# Designing a minibinder against a calponin-homology domain

The target was a calponin-homology (CH) domain-containing protein from Pancrustacea.

Target sequence: MCEESWRDCCAWLTRIGLITQEHRANSPTATVKDLAYNLRDGVQICRLLNLIQPNSLDLKDISQKPQMAQFLCLRNIRTFLQVCKNVFELKDTDLFQPSMLFDLSDFGKVLCTLSKLSSCPKAQRSNIP

Starting binder sequence: QSLMERIAALLKMLRKHLKNPDIADLYEEVLKLQEAAKRGEDLEEVDKKITQARKDFEIILAN

Modelled complex:
């Protein structure tokens, strides 16, 4: 995983409004783990989908405060991936496996999925500046 | 305590809280693990998942 790749992801998440400029992941001393831990419970990536296209999922269908309960976090992540496929039309080969995020076993693949999502047609139509 | 006894005990506890949708979903997952254990499939992995499911149950109830 390239150092600049995760910072490019943070820049996109800031532009779309998921995180603020003052977010810990945007700190000059931040590492990729600061971004990864923020995304790990699946809540933020689900919120991201509605920022890209409103009403892509109903946030009442996810566990908004999963607090490291593995089952709840993994369920949120699976919901994210299903919507990426069904609404944003990402291919199965573009999608990470839930454990790659929750266990941080392959965060590079997670970043690849987010990059594909940022460049998909629906994200390009909703892209603000 | 055997794996099957631990699974049965967890299911008994989960059944008391099925009105909570998160626990109802966890209950269904533990049922699948019980069936895998009955077939003798991946018992070490089932054991790990049951241990984690019990931890998740406590977290869900605490919140």
């Amino acid at each position: 995983m390239c150092e600049e790749s995760w910072r490019d992801c943070c820049a996109w998440l800031t532009r779309i409004g998921l995180i603020t400029q003052e977010h810990r992941a945007n700190s000059p001393t931040a590492t990729v783990k600061d971004l990864a831990y923020n995304l790990r419970d699946g809540v933020q990536i689900c919120r991201l989908l509605n920022l890209i296209q409103p009403n892509s999922l109903d946030l009442k269908d996810i566990s908004q405060k999963p607090q490291m309960a593995q089952f709840l976090c993994l369920r949120n992540i699976r919901t994210f991936l299903q919507v990426c496929k069904n609404v944003f039309e990402l291919k199965d080969t573009d999608l990470f496996q839930p454990s790659m995020l929750f266990d941080l076993s392959d965060f590079g693949k997670v970043l690849c999925t987010l990059s594909k999502l940022s460049s998909c047609p629906k994200a390009q139509r909703s892209n603000i500046p | 305590q055997s794996l099957m006894e631990r699974i049965a005990a967890l299911l008994k506890m989960l059944r008391k809280h099925l009105k909570n949708p998160d626990i109802a979903d966890l209950y269904e997952e533990v049922l699948k693990l019980q069936e895998a254990a009955k077939r003798g499939e991946d018992l070490e992995e089932v054991d790990k998942k049951i241990t984690q499911a019990r931890k998740d149950f406590e977290i869900i109830l605490a919140n």

All structures and outcomes described here were computed, so "better" and "worse" reflect predictions about the interface and not affinities measured in a laboratory.

## The binder's N-terminus and helices 2 and 3

The first variant carried Q1→P, at a terminal binder residue that had no stable contact with the target. It was predicted to associate about as readily as its parent, the best design so far, and was not kept. P1 also stayed clear of the target. The binder's D22 gained a hydrogen bond to the target's S63, with no evident benefit.

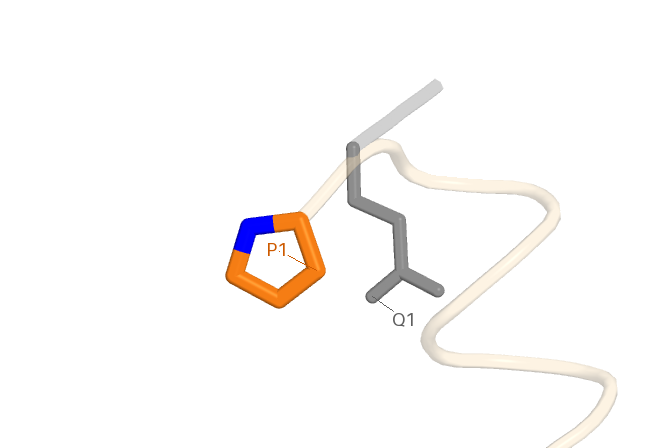
Q1→P, with the old side chain in gray and the new one in orange; target residues are blue in the close-ups, but none lies near enough to appear here. Dashes in these pictures mark polar contacts in a single prediction; the text goes by what most predictions agree on, which may be fewer bonds.

The next variant combined E29→D and I60→T. E29, in helix 2, had rested against the target's F71, and I60, in helix 3, against the target's L72. The variant lost predicted affinity and was discarded. It could not be placed reliably on the target. Both mutations removed carbon from side chains that met hydrophobic residues, so either could have weakened the packing.

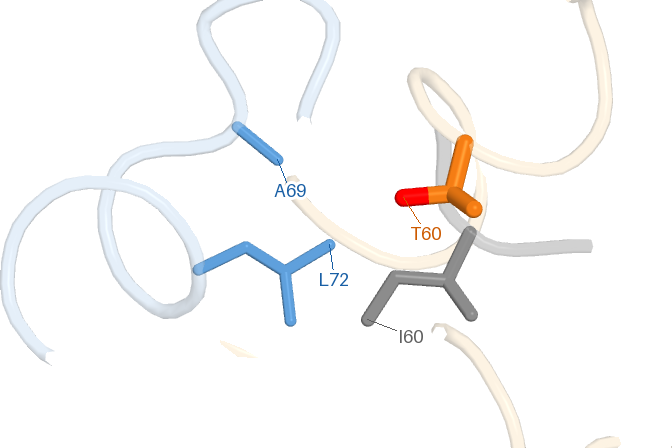
I60→T, shown with the target's A69 and L72.

D56→F replaced a helix 3 aspartate that lay against the target's A69 and Q70 and hydrogen-bonded to the backbone of Q70 and F71. Predicted binding went down, and the parent stayed. No dependable model of the complex emerged. A carboxylate can accept hydrogen bonds from backbone amides, whereas a phenyl ring cannot take over that role and needs more room, which probably explained the loss.

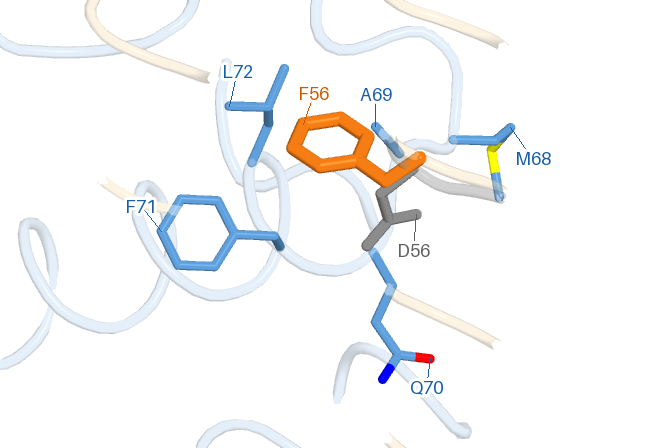
D56→F, with the variant laid onto the parent's pose beside the target's M68, A69, Q70, F71 and L72.

Three helix 3 mutations then came together: E44→P, Q52→T and I59→N. E44 had no steady partner, Q52 touched the target's Q70, and I59 touched its M68 and A69. This sequence was expected to bind more loosely and was dropped. Its position on the target was uncertain, and the result could not be assigned to any one mutation.

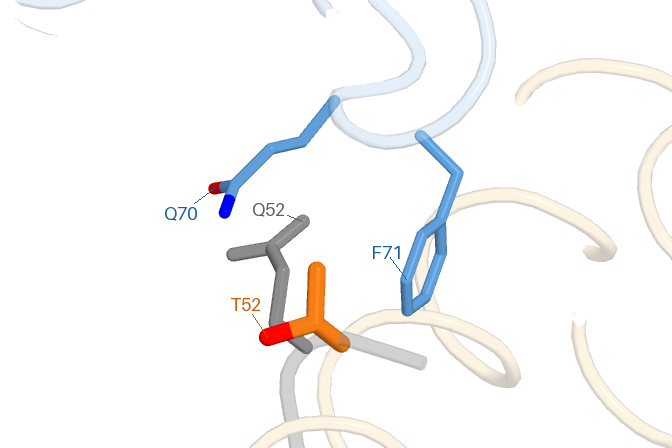
Q52→T, shown with the target's Q70 and F71.

Another variant carried D22→P, D25→N and D56→E. In helix 2, D22 and D25 formed salt bridges with the target's R75 and leaned on its L72 and F71, respectively, while D56 held the target's backbone. The variant was predicted to associate less readily than the parent and was set aside. Again, no trustworthy pose was found. The loss of negative charge near R75 and the longer reach of E56 were both plausible causes.

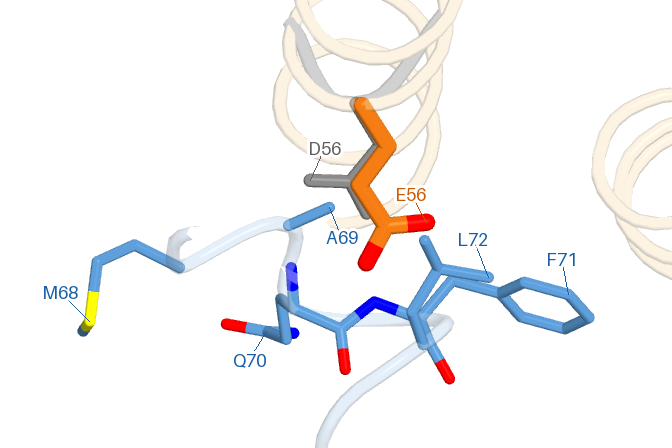
D56→E, with the variant laid onto the parent's pose beside target residues M68 to L72.

## Around the target's F71 and Q67

L26→W changed a helix 2 leucine that sat against the target's F71. Predicted affinity fell, so the leucine remained. The model gave no clear placement for the binder. Although aromatic rings often pair well, the large, rigid indole may not have fitted the space beside F71.

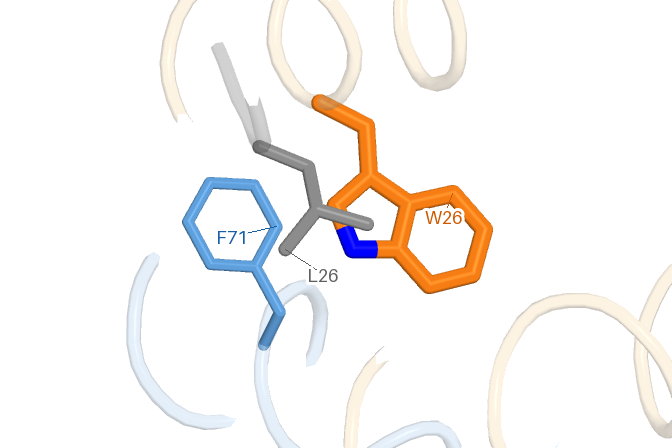
L26→W, shown with the target's F71.

The following variant combined L26→M and L31→Q in helix 2 with A53→M in helix 3. Of the old residues, only L26 had steadily touched the target, at F71. Predicted binding rose sharply, and this variant became the parent.

M26 kept the contact with F71, M53 added one from the neighboring helix, and Q31 stayed out of the interface. The binder's D22 gained a hydrogen bond to the target's S63, and D25 left F71. Its I59 moved from the target's A69 to Q67, while I60 reached A69. Flexible, nonpolar methionines may have fitted closely around the F71 ring, although the three mutations were never separated.

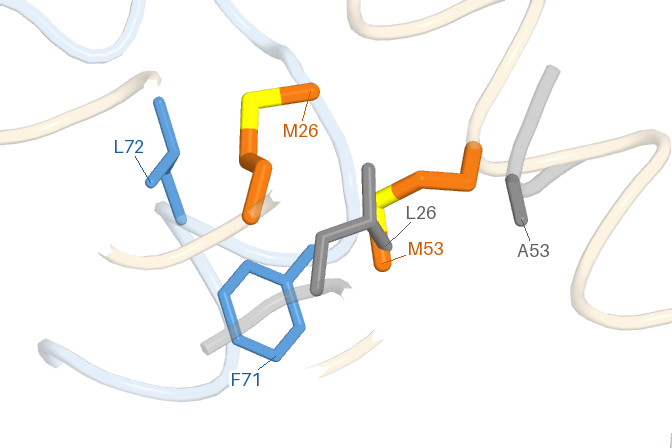
L26→M and A53→M, shown with the target's F71 and L72.

I59→N was next tested alone, at a position that now lay against the target's Q67. The sequence was predicted to bind more tightly and replaced the parent. N59 only grazed Q67. The binder's M26 lost its contact with the target's F71, and D56 lost its packing against Q70 and its hydrogen bond to the F71 backbone. These losses did not explain the improvement, though a polar amide may have suited the neighborhood of Q67 better than isoleucine.

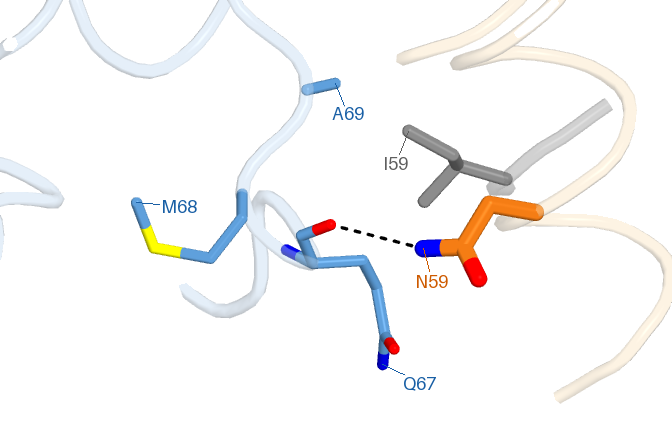
I59→N, shown with the target's Q67, M68 and A69.

E29→V altered the binder glutamate that rested on the target's F71. The variant was predicted to associate far less readily than the parent and was rejected. V29 still touched F71. The binder's M26 shifted from the target's L72 to F71, and D22 and D56 picked up packing against the target's S63 and Q70, respectively. Touching the ring was evidently not enough. The glutamate's length or charge probably mattered, and β-branched valine is also less comfortable in a helix.

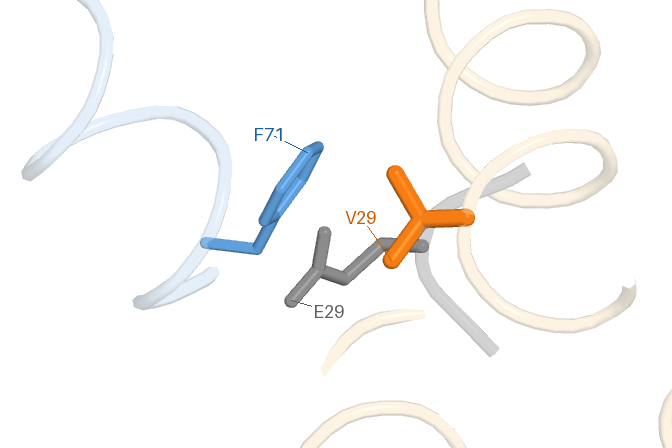
E29→V, shown with the target's F71.

E44→P then returned by itself, at a helix 3 position with no lasting target contact. The variant kept its predicted affinity, and the parent was retained. P44 likewise made no contact. Proline often disrupts helices, but this site lay near the start of helix 3, where it is more easily accommodated.

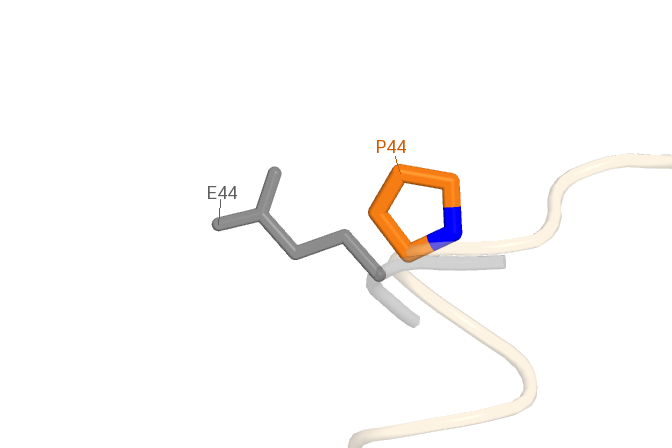
E44→P, with no target residue near enough to be shown.

E29→Q exchanged the acid beside the target's F71 for its amide. Predicted binding went down, and E29 stayed. Q29 preserved the F71 contact, so the packing did not account for the decline. Because glutamine has nearly the shape of glutamate, the comparison suggested that the negative charge was useful here.

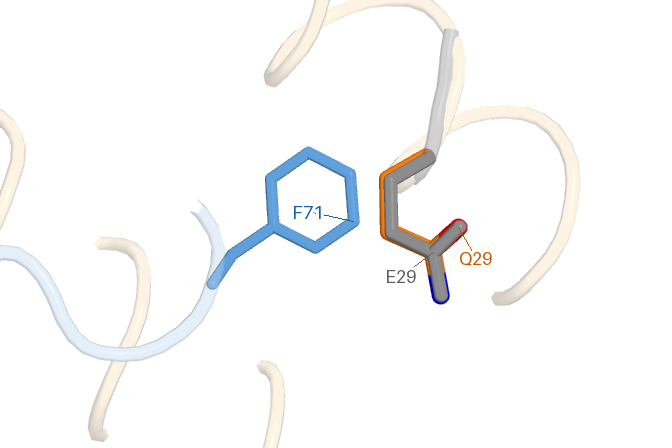
E29→Q, shown with the target's F71.

## Helix 1 and the wider contact face

L14→M changed a helix 1 residue that had no stable contact with the target. The sequence was expected to bind more tightly and became the new parent. M14 made no steady contact either, leaving the gain unexplained by the interface. An indirect effect on the packing of the binder's helices was one possibility.

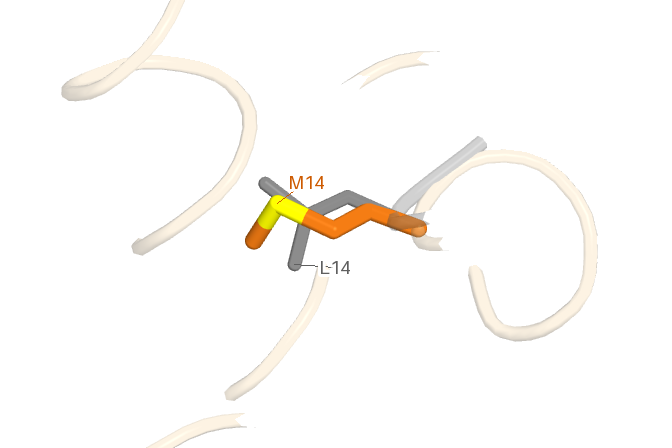
L14→M, with no target residue near enough to be shown.

D22→E and D56→E each lengthened an acidic side chain. D22 had hydrogen-bonded to the target's S63 and touched its L72, while D56 had lain against its A69 and bonded to the Q70 backbone. The variant was predicted to associate much less readily and was discarded. It yielded no reliable pose. Since charge was conserved, geometry was the likelier problem. Both variants containing E56 had fared poorly, but both also changed position 22, so the blame remained uncertain.

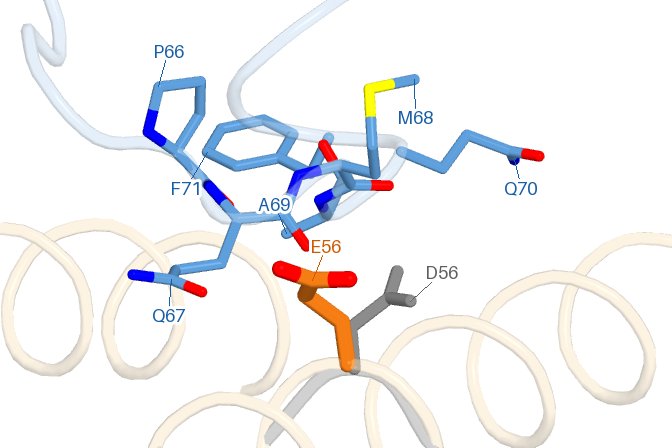
D56→E, with the variant laid onto the parent's pose beside target residues P66 to F71.

E29→Q was then paired with I60→N. In the parent, E29 met the target's F71 and I60 met its Q67. The variant suffered a large loss of predicted affinity and was not kept. Q29 still touched F71, but N60 only brushed the target's K65, P66, Q67 and L72. The binder's N63 gained a hydrogen bond to Q67, while N59 lost one to that residue's backbone. E29→Q alone had cost less, in a slightly different parent, so removing the nonpolar isoleucine probably added to the damage.

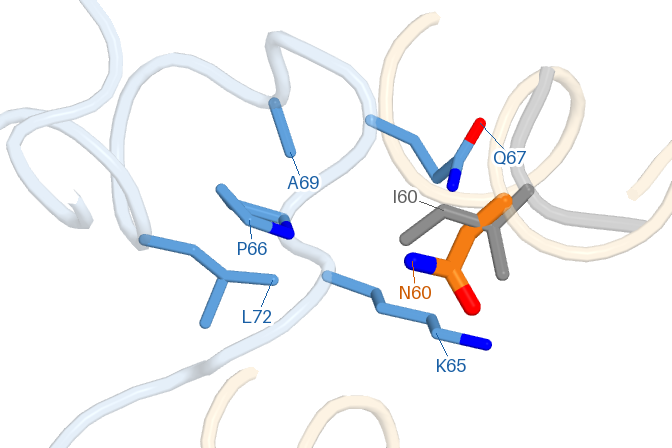
I60→N, shown with the target's K65, P66, Q67, A69 and L72.

The next pair was D22→A and Q52→T. D22 had bonded to the target's S63 and touched its L72, and Q52 had rested against its Q70. Predicted binding went up, and the variant took over as parent.

The binder settled into a shifted pose, with A22 against the target's P66 and Q67, and T52 against its Q70 and F71. The binder's N20 now hydrogen-bonded to Q67, and P21 met the target's K65. D25 gave up its salt bridge and packing with the target's R75 and bonded to S63, while N59 lost its bond to the Q67 backbone. The smaller side chains may have allowed this new fit, but neither could be credited alone. Q52→T and I59→N had both belonged to an earlier, poorer variant, a sign that a mutation's value can depend on the sequence around it.

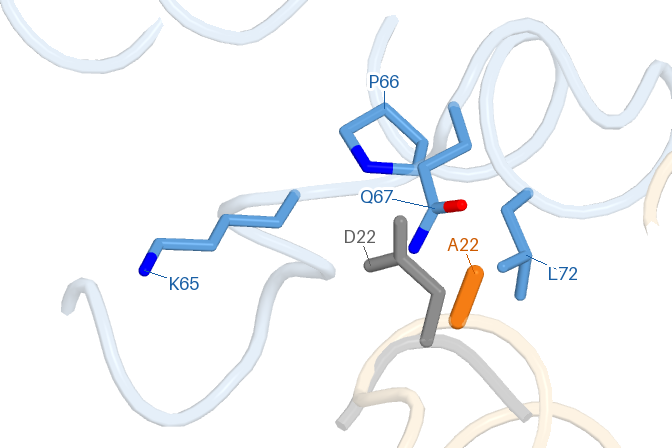
D22→A, with the old binder laid onto the new pose beside the target's K65, P66, Q67 and L72.

K49→L replaced a helix 3 lysine that lay against the target's F71. The sequence was predicted to bind with about the same tightness, and K49 was retained. L49 touched the same ring, suggesting that leucine and the hydrocarbon portion of lysine served similarly well.

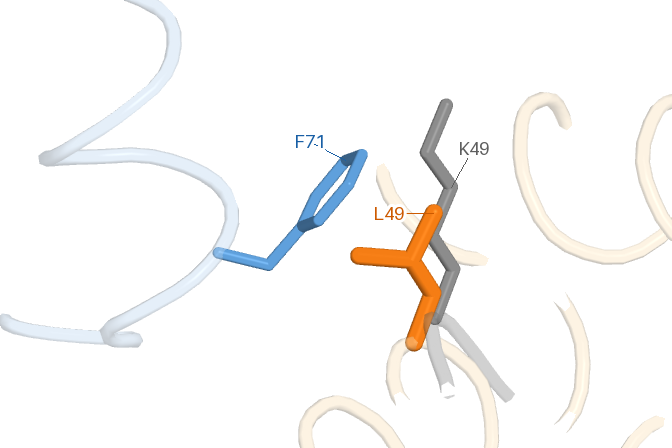
K49→L, shown with the target's F71.

## The assembled interface

The best design was the variant that introduced D22→A and Q52→T, and it also carried L14→M, L26→M, L31→Q, A53→M and I59→N. Its interface was modelled with confidence, and it was predicted to bind far better than the starting design.

Final binder sequence: QSLMERIAALLKMMRKHLKNPAIADMYEEVQKLQEAAKRGEDLEEVDKKITTMRKDFENILAN

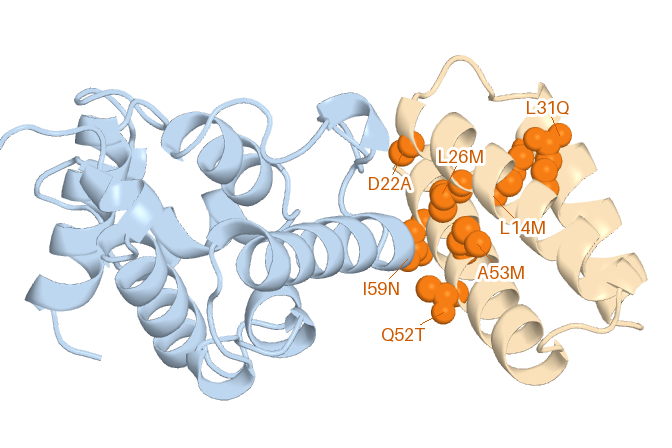
The final complex, with the target in pale blue, the binder in pale orange and the side chains that differ from the start as orange spheres.

## What the target wants from a binder

The predictions favored surrounding the target's F71 with side chains from helices 2 and 3. In the final model these were E29, K49, T52 and M53, with M26 covering the target's nearby A69 and L72. Methionines at 26 and 53 arrived together in the variant with the largest gain, whereas tryptophan at 26 was disfavored. Position 49 accepted either lysine or leucine.

Two acidic binder residues were preferred over every replacement tried. E29 touched F71 and, in the final model, formed a salt bridge with the target's R75, consistent with the poorer showing of neutral valine and glutamine. D56 supplied a short acceptor for hydrogen bonds to the backbone of the target's Q70 and F71. Phenylalanine there was disfavored, as were both combinations containing glutamate.

Along the target's loop from S63 to Q67, the favored arrangement had a small A22 and its neighbor P21 providing close packing, with N20 and D25 providing hydrogen bonds. Asparagine was preferred to isoleucine at binder position 59, but isoleucine appeared the safer choice at 60, although its polar replacements were tested only in combination. Overall, the predictions favored flexible nonpolar packing around F71 and L72 together with well-placed acids, and disfavored bulky rings at 26 and 56 or loss of the charge at 29.